Shaping a minibinder against the ATP synthase epsilon chain

The binder covers a patch of strands and loops on the ATP synthase epsilon chain from Alienimonas. Much of this surface is hydrophobic, with polar and charged groups around it, and the 69-residue minibinder lays two helices across it.

Target sequence: MPLTLSLVTPEKTLLTAAVDGLRLPLADGMAGILPGRAPMVARLGYGPLTVRGLAGESGEKTWFVAGGFVQVSPSKPGDAADGGTVAVLTNRAMPPAEIDVAAARAELTEVNARVPATPEARTQKDRDQARLRAMIASAA

Starting binder sequence: NENRRIFIELLKNAMKSLKEFLKELIHDAEEKDDDDDYEEIIEEAREITEEIEEEMEEMIEEVEKEANQ

The two are predicted to dock like this:
Amino acid sequence: MPLTLSLVTPEKTLLTAAVDGLRLPLADGMAGILPGRAPMVARLGYGPLTVRGLAGESGEKTWFVAGGFVQVSPSKPGDAADGGTVAVLTNRAMPPAEIDVAAARAELTEVNARVPATPEARTQKDRDQARLRAMIASAA
Amino acid sequence: NENRRIFIELLKNAMKSLKEFLKELIHDAEEKDDDDDYEEIIEEAREITEEIEEEMEEMIEEVEKEANQ
């Protein structure tokens, strides 16, 4: 019972396909979405969006996503997959090879030096660290 | 430019669903009556919902601005 995934940026739809599951960066951490997930709307963070069960792929396929939102909704009659619908709406999604690693490393040094004064600032530091570490790891 | 319109429409659909989730939460809380812990949860949910909506509106405006340039 696969999911229907749409990965969409303002410039193009990168993917609309049945998938067995995905992992994606939410603003507050990595999350997995499997068929039957309750409807939700959440903020995307930065990091790898990894899909499993994509036709023509024997393993996982990954994009780096750069913020935005995710919506999980019920399947509609006539959809190719009936495990639910996931729309990933992101400012930018790119192959990991396109990440500017030198810029990411420099920025991570700056972020690591921050001293958060509030829980919100700590959350933002954690998100920035996760984003930059994901950018660097994706390019390694 | 057609994909920018689709993107904005998907954001608006997500924002509508978010508002519906908040409405359902408030309705359920009103049926439980006088639960102070539930009232605090509703206020946090309202604040988060407003933040997300504002961010979505900002993104819609940015995408519309790019389409006009």

Every structure here comes from a model, and every effect on binding is predicted from those modelled interfaces rather than measured. Each design is made from, and compared with, the baseline, meaning the best design so far. Mutations always refer to the binder.

Design 1. F7A+I52Q is computed to be strongly unfavorable. In the baseline, F7 on the binder's first helix lies across target V8, T9, P10, L89 and T90, while I52 on the second rests against target R43 and F69. The mutant cannot be placed reliably on the target. Losing the ring and making I52 polar probably weakens hydrophobic contact from both helices at once.

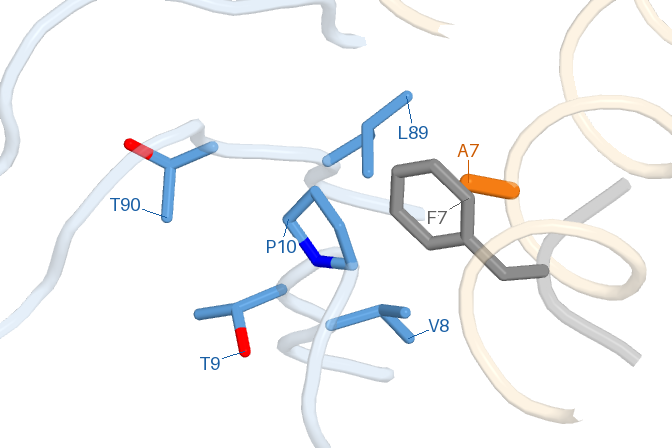
F7A beside target V8, T9, P10, L89 and T90, with the old side chain gray, the new one orange and target residues blue. Throughout, dashed lines are the polar contacts of just the one model drawn; some don't hold up in repeat predictions, and the text doesn't count them.

Design 2. L18F+F21H, both in the first helix, is computed to be unfavorable. Binder F18 settles against target V41, which leucine only grazes, but H21 gives up the phenylalanine's contact with target P39 and M40. Binder N3 also trades its hydrogen bonds to the backbone of target T9, K12 and T13 for one to that of E11. Histidine may be too polar for the proline and methionine.

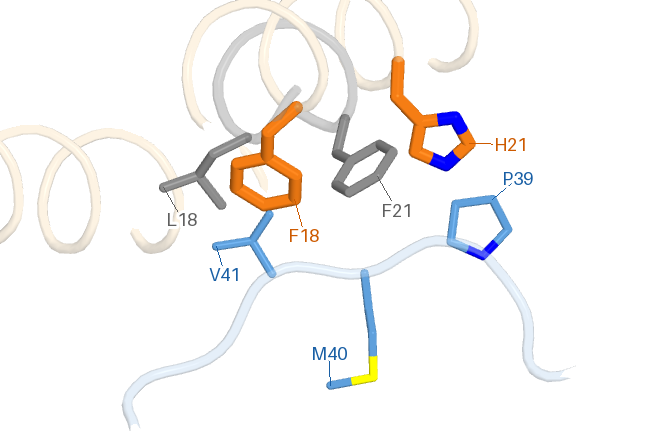
L18F and F21H near target P39, M40 and V41.

Design 3. For F7S+L11V+E51A, the computed effect is strongly unfavorable, and no dependable binding arrangement emerges. The mutations remove the binder's F7 ring, shorten the leucine that meets target F69 and L89, and delete the charge that pairs with target R43. Any of these losses could be responsible.

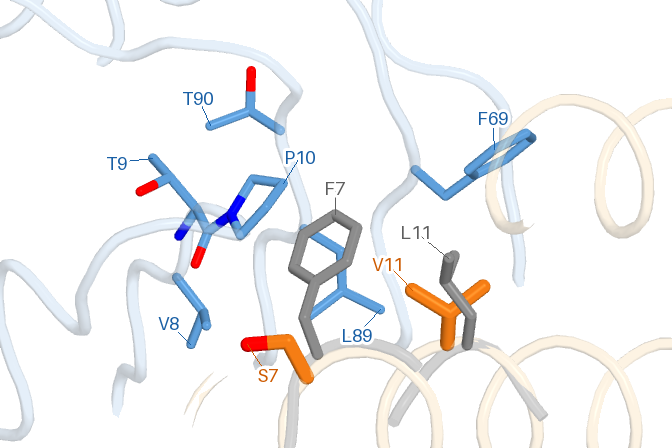
F7S and L11V, overlaid on the earlier design's position, with target V8, T9, P10, F69, L89 and T90.

Design 4. N3Q+R4K is computed to be favorable and becomes the baseline. Binder Q3 keeps the asparagine's hydrogen bonds to the backbone of target T9 and K12 and to the T13 side chain, though not to the T13 backbone. Binder K4 still touches target P10, loses a backbone hydrogen bond there, and gains a salt bridge with target E11. That charge pair is a plausible source of the gain, but neither mutation is tested alone.

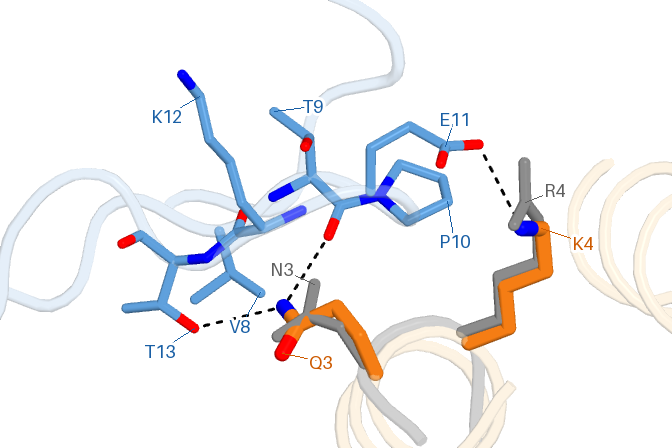
N3Q and R4K alongside target V8, T9, P10, E11, K12 and T13.

Design 5. F7I+L10Y is computed to be very unfavorable, with no trustworthy model of the complex. Binder F7 and L10 sit a helical turn apart and share target V8 and L89. Isoleucine is hydrophobic but lacks the ring's broad face, while tyrosine adds bulk and a hydroxyl, so the pair may no longer match this surface.

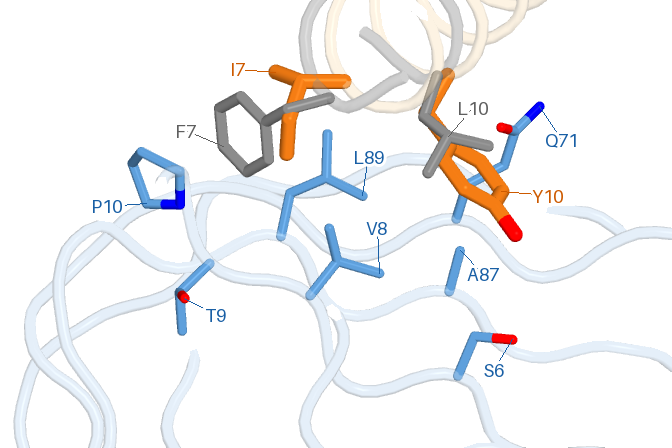
F7I and L10Y with target S6, V8, T9, P10, Q71, A87 and L89.

Design 6. With K4I+E51K+V63M, the change is computed to be strongly unfavorable. Binder I4 and M63 both keep contact with target P10, but the salt bridges from position 4 to target E11 and from position 51 to target R43 disappear. K51 also brings a positive charge toward that arginine. These costs apparently outweigh relief of a close approach between two acids, binder E66 and target E11.

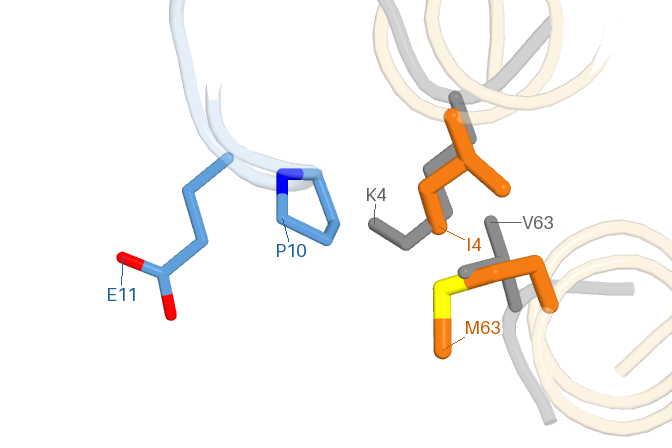
K4I and V63M near target P10 and E11.

Design 7. K12R+M56I is computed to be about neutral, so the baseline stays. Binder position 12 has no lasting contact with the target as either lysine or arginine, and I56 meets target F69 as methionine does. Added contacts from binder A14 to target V41 and binder M59 to target N91 bring no clear benefit. Position 56 seems to accept another aliphatic side chain.

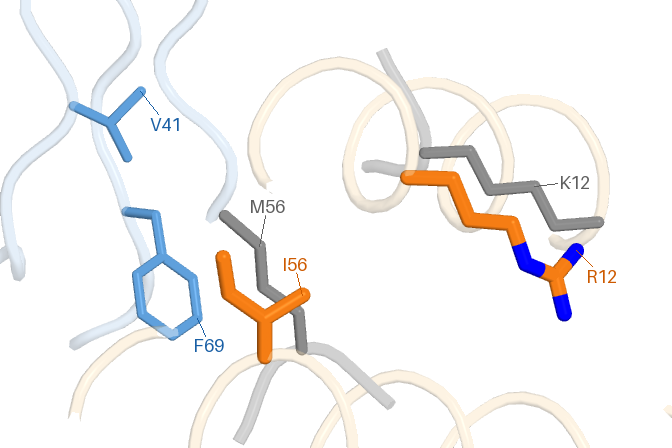
M56I and K12R, shown with target V41 and F69.

Design 8. Q3E+A14G+E62A is computed to be unfavorable. Binder E3 loses the glutamine's hydrogen bonds and touches only target E11, another acid. Glutamate has a similar shape but no side-chain hydrogen-bond donor, which may explain the loss. Binder G14 lacks the methyl group that meets target Q71, and glycine tends to destabilize helices. Binder position 62 stays out of the interface.

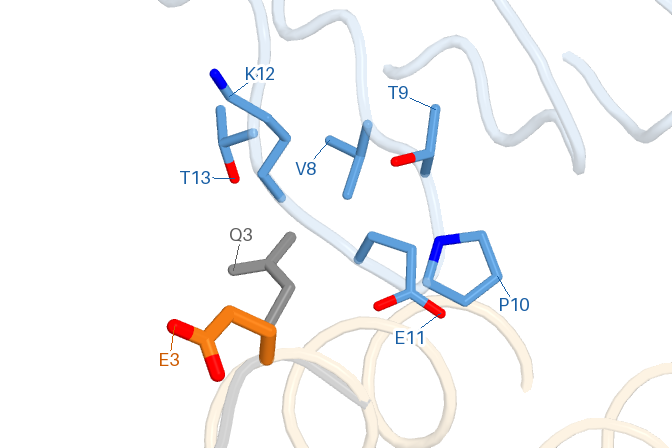
Q3E beside target V8, T9, P10, E11, K12 and T13.

Design 9. The combination Q3M+E51L+E55N is likewise computed to be unfavorable. Binder M3 stays against target E11 and K12 but loses the hydrogen bonds. On the second helix, L51 loses touch with the target, and N55 still meets target R43 and F69 without a salt bridge. The target arginine is left with neither acidic partner, suggesting that contact alone cannot replace these polar interactions.

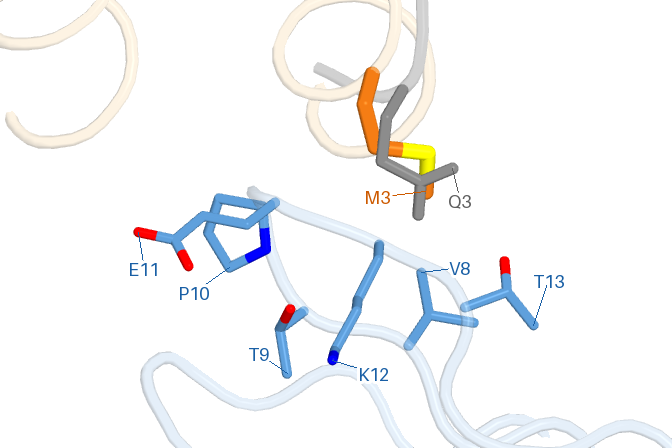
Q3M beside target V8, T9, P10, E11, K12 and T13.

Design 10. L10F+I48A+E55I is computed to be unfavorable by a wide margin. Binder F10 keeps target V8 and L89 and reaches A87, but neighboring binder L11 loses target F69. A48 gives up a marginal contact with target R43, and I55 touches R43 and F69 without the salt bridge. The larger ring may disturb the fit, although the lost charge could matter as much.

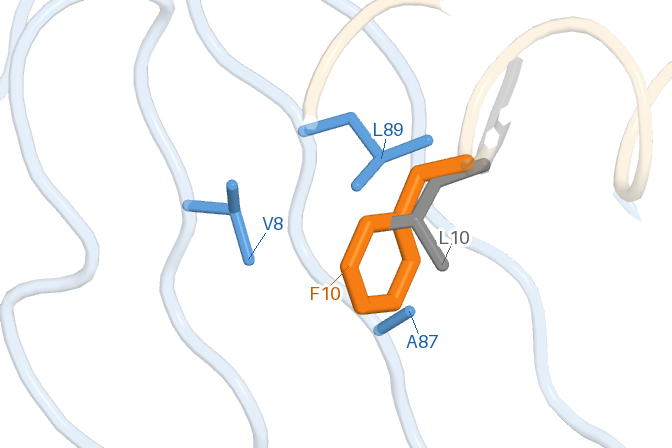
L10F with target V8, A87 and L89.

Design 11. Q3E+E55T is computed to be strongly unfavorable. Binder E3 again loses the hydrogen bonds, and T55 remains against target R43 and F69 with no charge to offer. Unmutated residues change too: binder E51 loses its salt bridge to R43, and binder F21 leaves target P39 and M40. Losing polar anchors on both helices may let the binder shift.

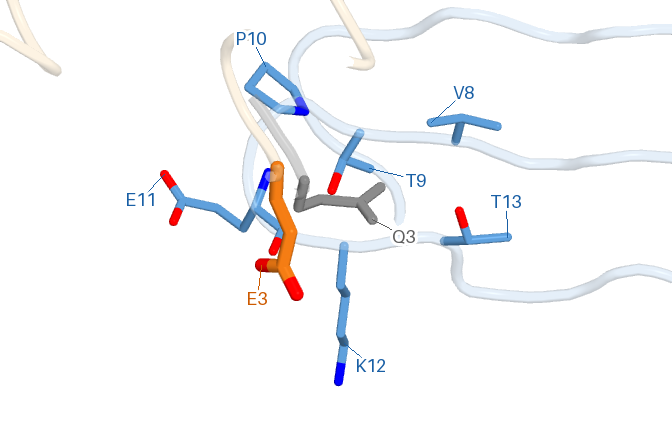
Q3E with target V8, T9, P10, E11, K12 and T13.

Design 12. For F7Y+L11I, the result is computed to be very unfavorable. Binder Y7 keeps the phenylalanine's contacts and adds a hydrogen bond to target N91. However, I11 loses target F69 and only brushes L89, and the salt bridge from binder E51 to target R43 disappears. Isoleucine branches closer to the backbone than leucine and may fit poorly here, so tyrosine cannot be judged separately.

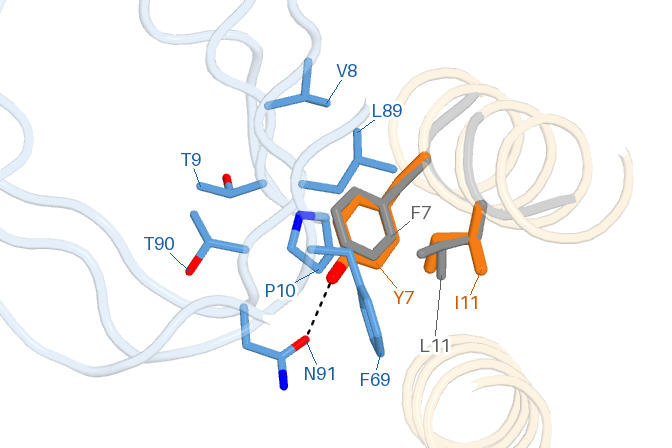
F7Y and L11I among target V8, T9, P10, F69, L89, T90 and N91.

Design 13. L11W+I52K+M56F is computed to be strongly unfavorable, and the binder's placement becomes uncertain. All three original side chains touch target F69. The two new aromatic groups may crowd it, while binder K52 introduces a positive charge at a position that borders target R43.

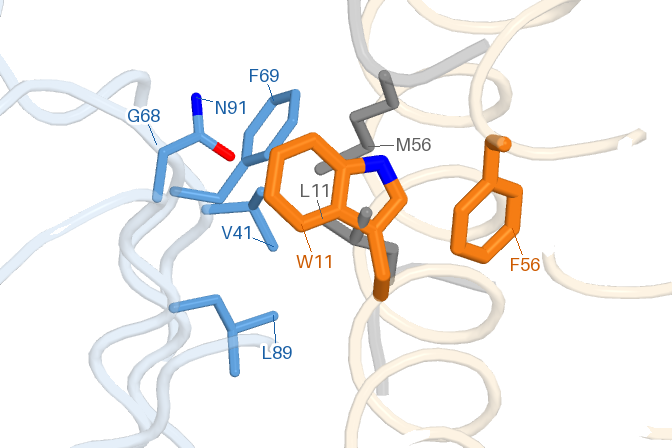
L11W and M56F with target V41, G68, F69, L89 and N91.

Design 14. With N13Q+M56E+E62R, the computed change is strongly unfavorable and yields no reliable complex. In the baseline, binder N13 only skims target Q71 and binder E62 has no persistent contact. That makes M56E the likeliest cause, since it puts a charge where methionine covers the nonpolar ring of target F69.

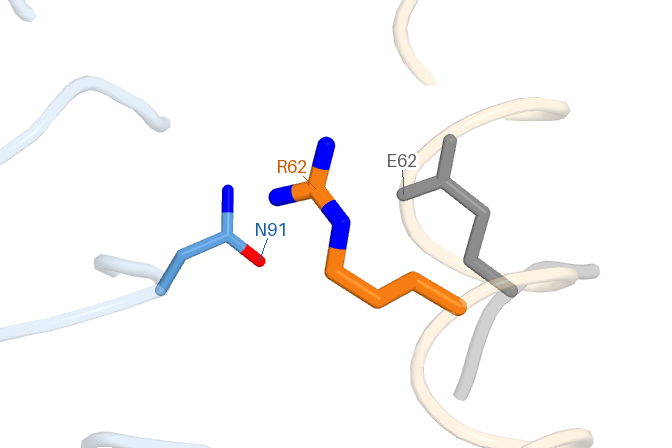
E62R near target N91.

Design 15. F7L+A14L is computed to be highly unfavorable, again without a settled placement. Leucine may cover less of the target surface around V8, P10 and L89 than binder F7 does. At binder position 14, where alanine already touches target Q71, it may be too large. Keeping side chains hydrophobic does not guarantee a fit.

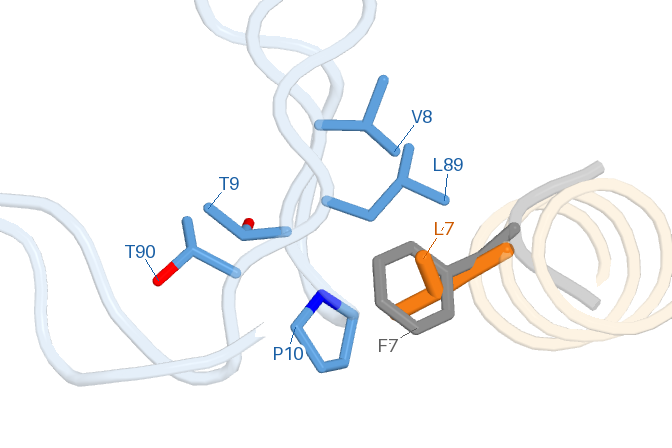
F7L beside target V8, T9, P10, L89 and T90.

Design 16. L10N+L11A+E51K is computed to be strongly unfavorable, and the modelled arrangement cannot be trusted. The two binder leucines together cover target V8, F69 and L89. Making one polar and truncating the other probably leaves that patch poorly buried, while the charge facing target R43 is also reversed.

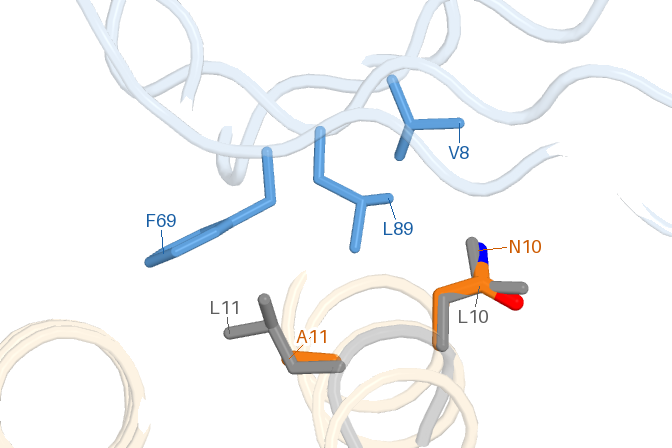
L10N and L11A with target V8, F69 and L89.

Design 17. For Q3Y+F7M+M56I, the computed outcome is very unfavorable, with no well-defined binding position. M56I is tolerated in design 7, which points toward the first helix. There the binder loses both the amide that bonds to target T9, K12 and T13 and the rigid ring spanning target V8, P10 and L89.

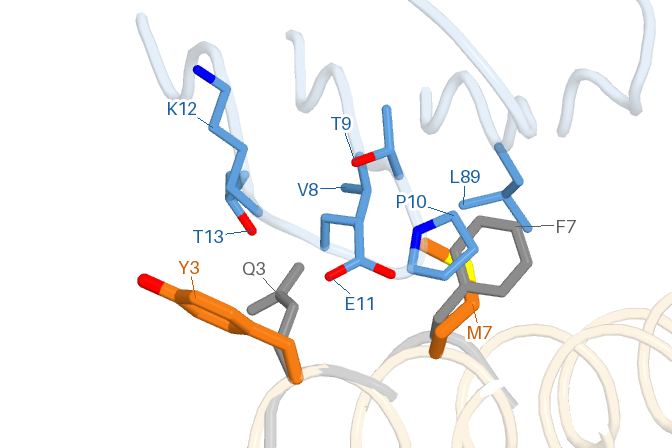
F7M and Q3Y, overlaid on the earlier design's position, with target V8, T9, P10, E11, K12, T13 and L89.

Design 18. E2H+F21I+E55D is computed to be favorable and replaces the baseline. Binder position 2 stays clear of the target, I21 retains the contacts with target P39 and M40, and D55 keeps both the salt bridge to target R43 and contact with F69. Binder M59 gains target N91, while binder S17 loses its hydrogen bond to target Q71. The mutated positions keep their chemical roles, but the contacts do not explain the gain or assign it to one mutation.

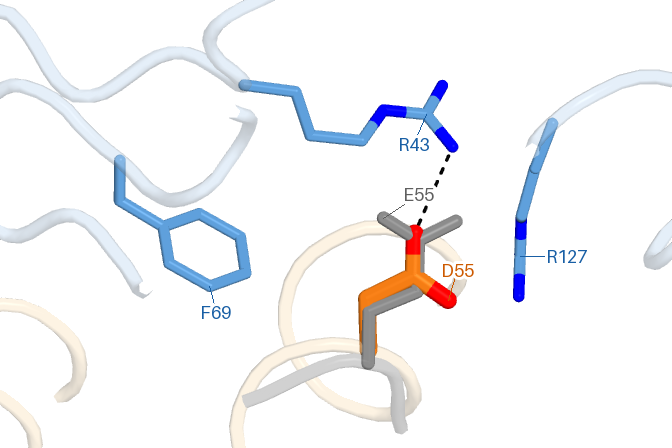
E55D with target R43, F69 and R127.

Design 18 is the best overall. It carries N3Q+R4K together with E2H+F21I+E55D, has a confidently modelled interface, and is computed to be much more favorable than the starting binder.

Final binder sequence: NHQKRIFIELLKNAMKSLKEILKELIHDAEEKDDDDDYEEIIEEAREITEEIEEDMEEMIEEVEKEANQ

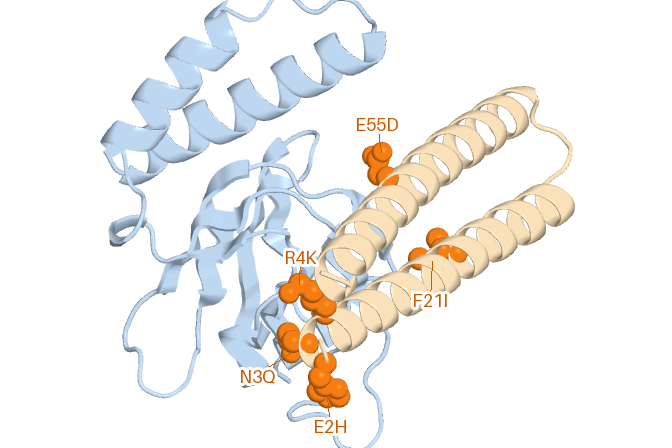
The whole final complex, with the target pale blue, the binder pale orange and side chains that differ from the start as orange spheres.

The predictions favor a closely fitted hydrophobic center. Binder F7, L10 and L11 cover target V8, P10, F69 and L89, while I52, M56 and M59 gather around target F69. Every design that alters position 7, 10 or 11 is computed to be strongly unfavorable, although each carries other mutations too. Phenylalanine and the two leucines are therefore the safest choices, with methionine or isoleucine at 56, alanine at 14, and a nonpolar side chain such as isoleucine at 21 for target P39 and M40.

Around that center, the predictions favor complementary polar groups on the binder: an amide at position 3 for target T9, K12 and T13, lysine at 4 for target E11, and acids at 51 and 55 for target R43. They argue against removing those hydrogen bonds or salt bridges, placing positive charge near R43, and putting polar or oversized side chains into the hydrophobic center.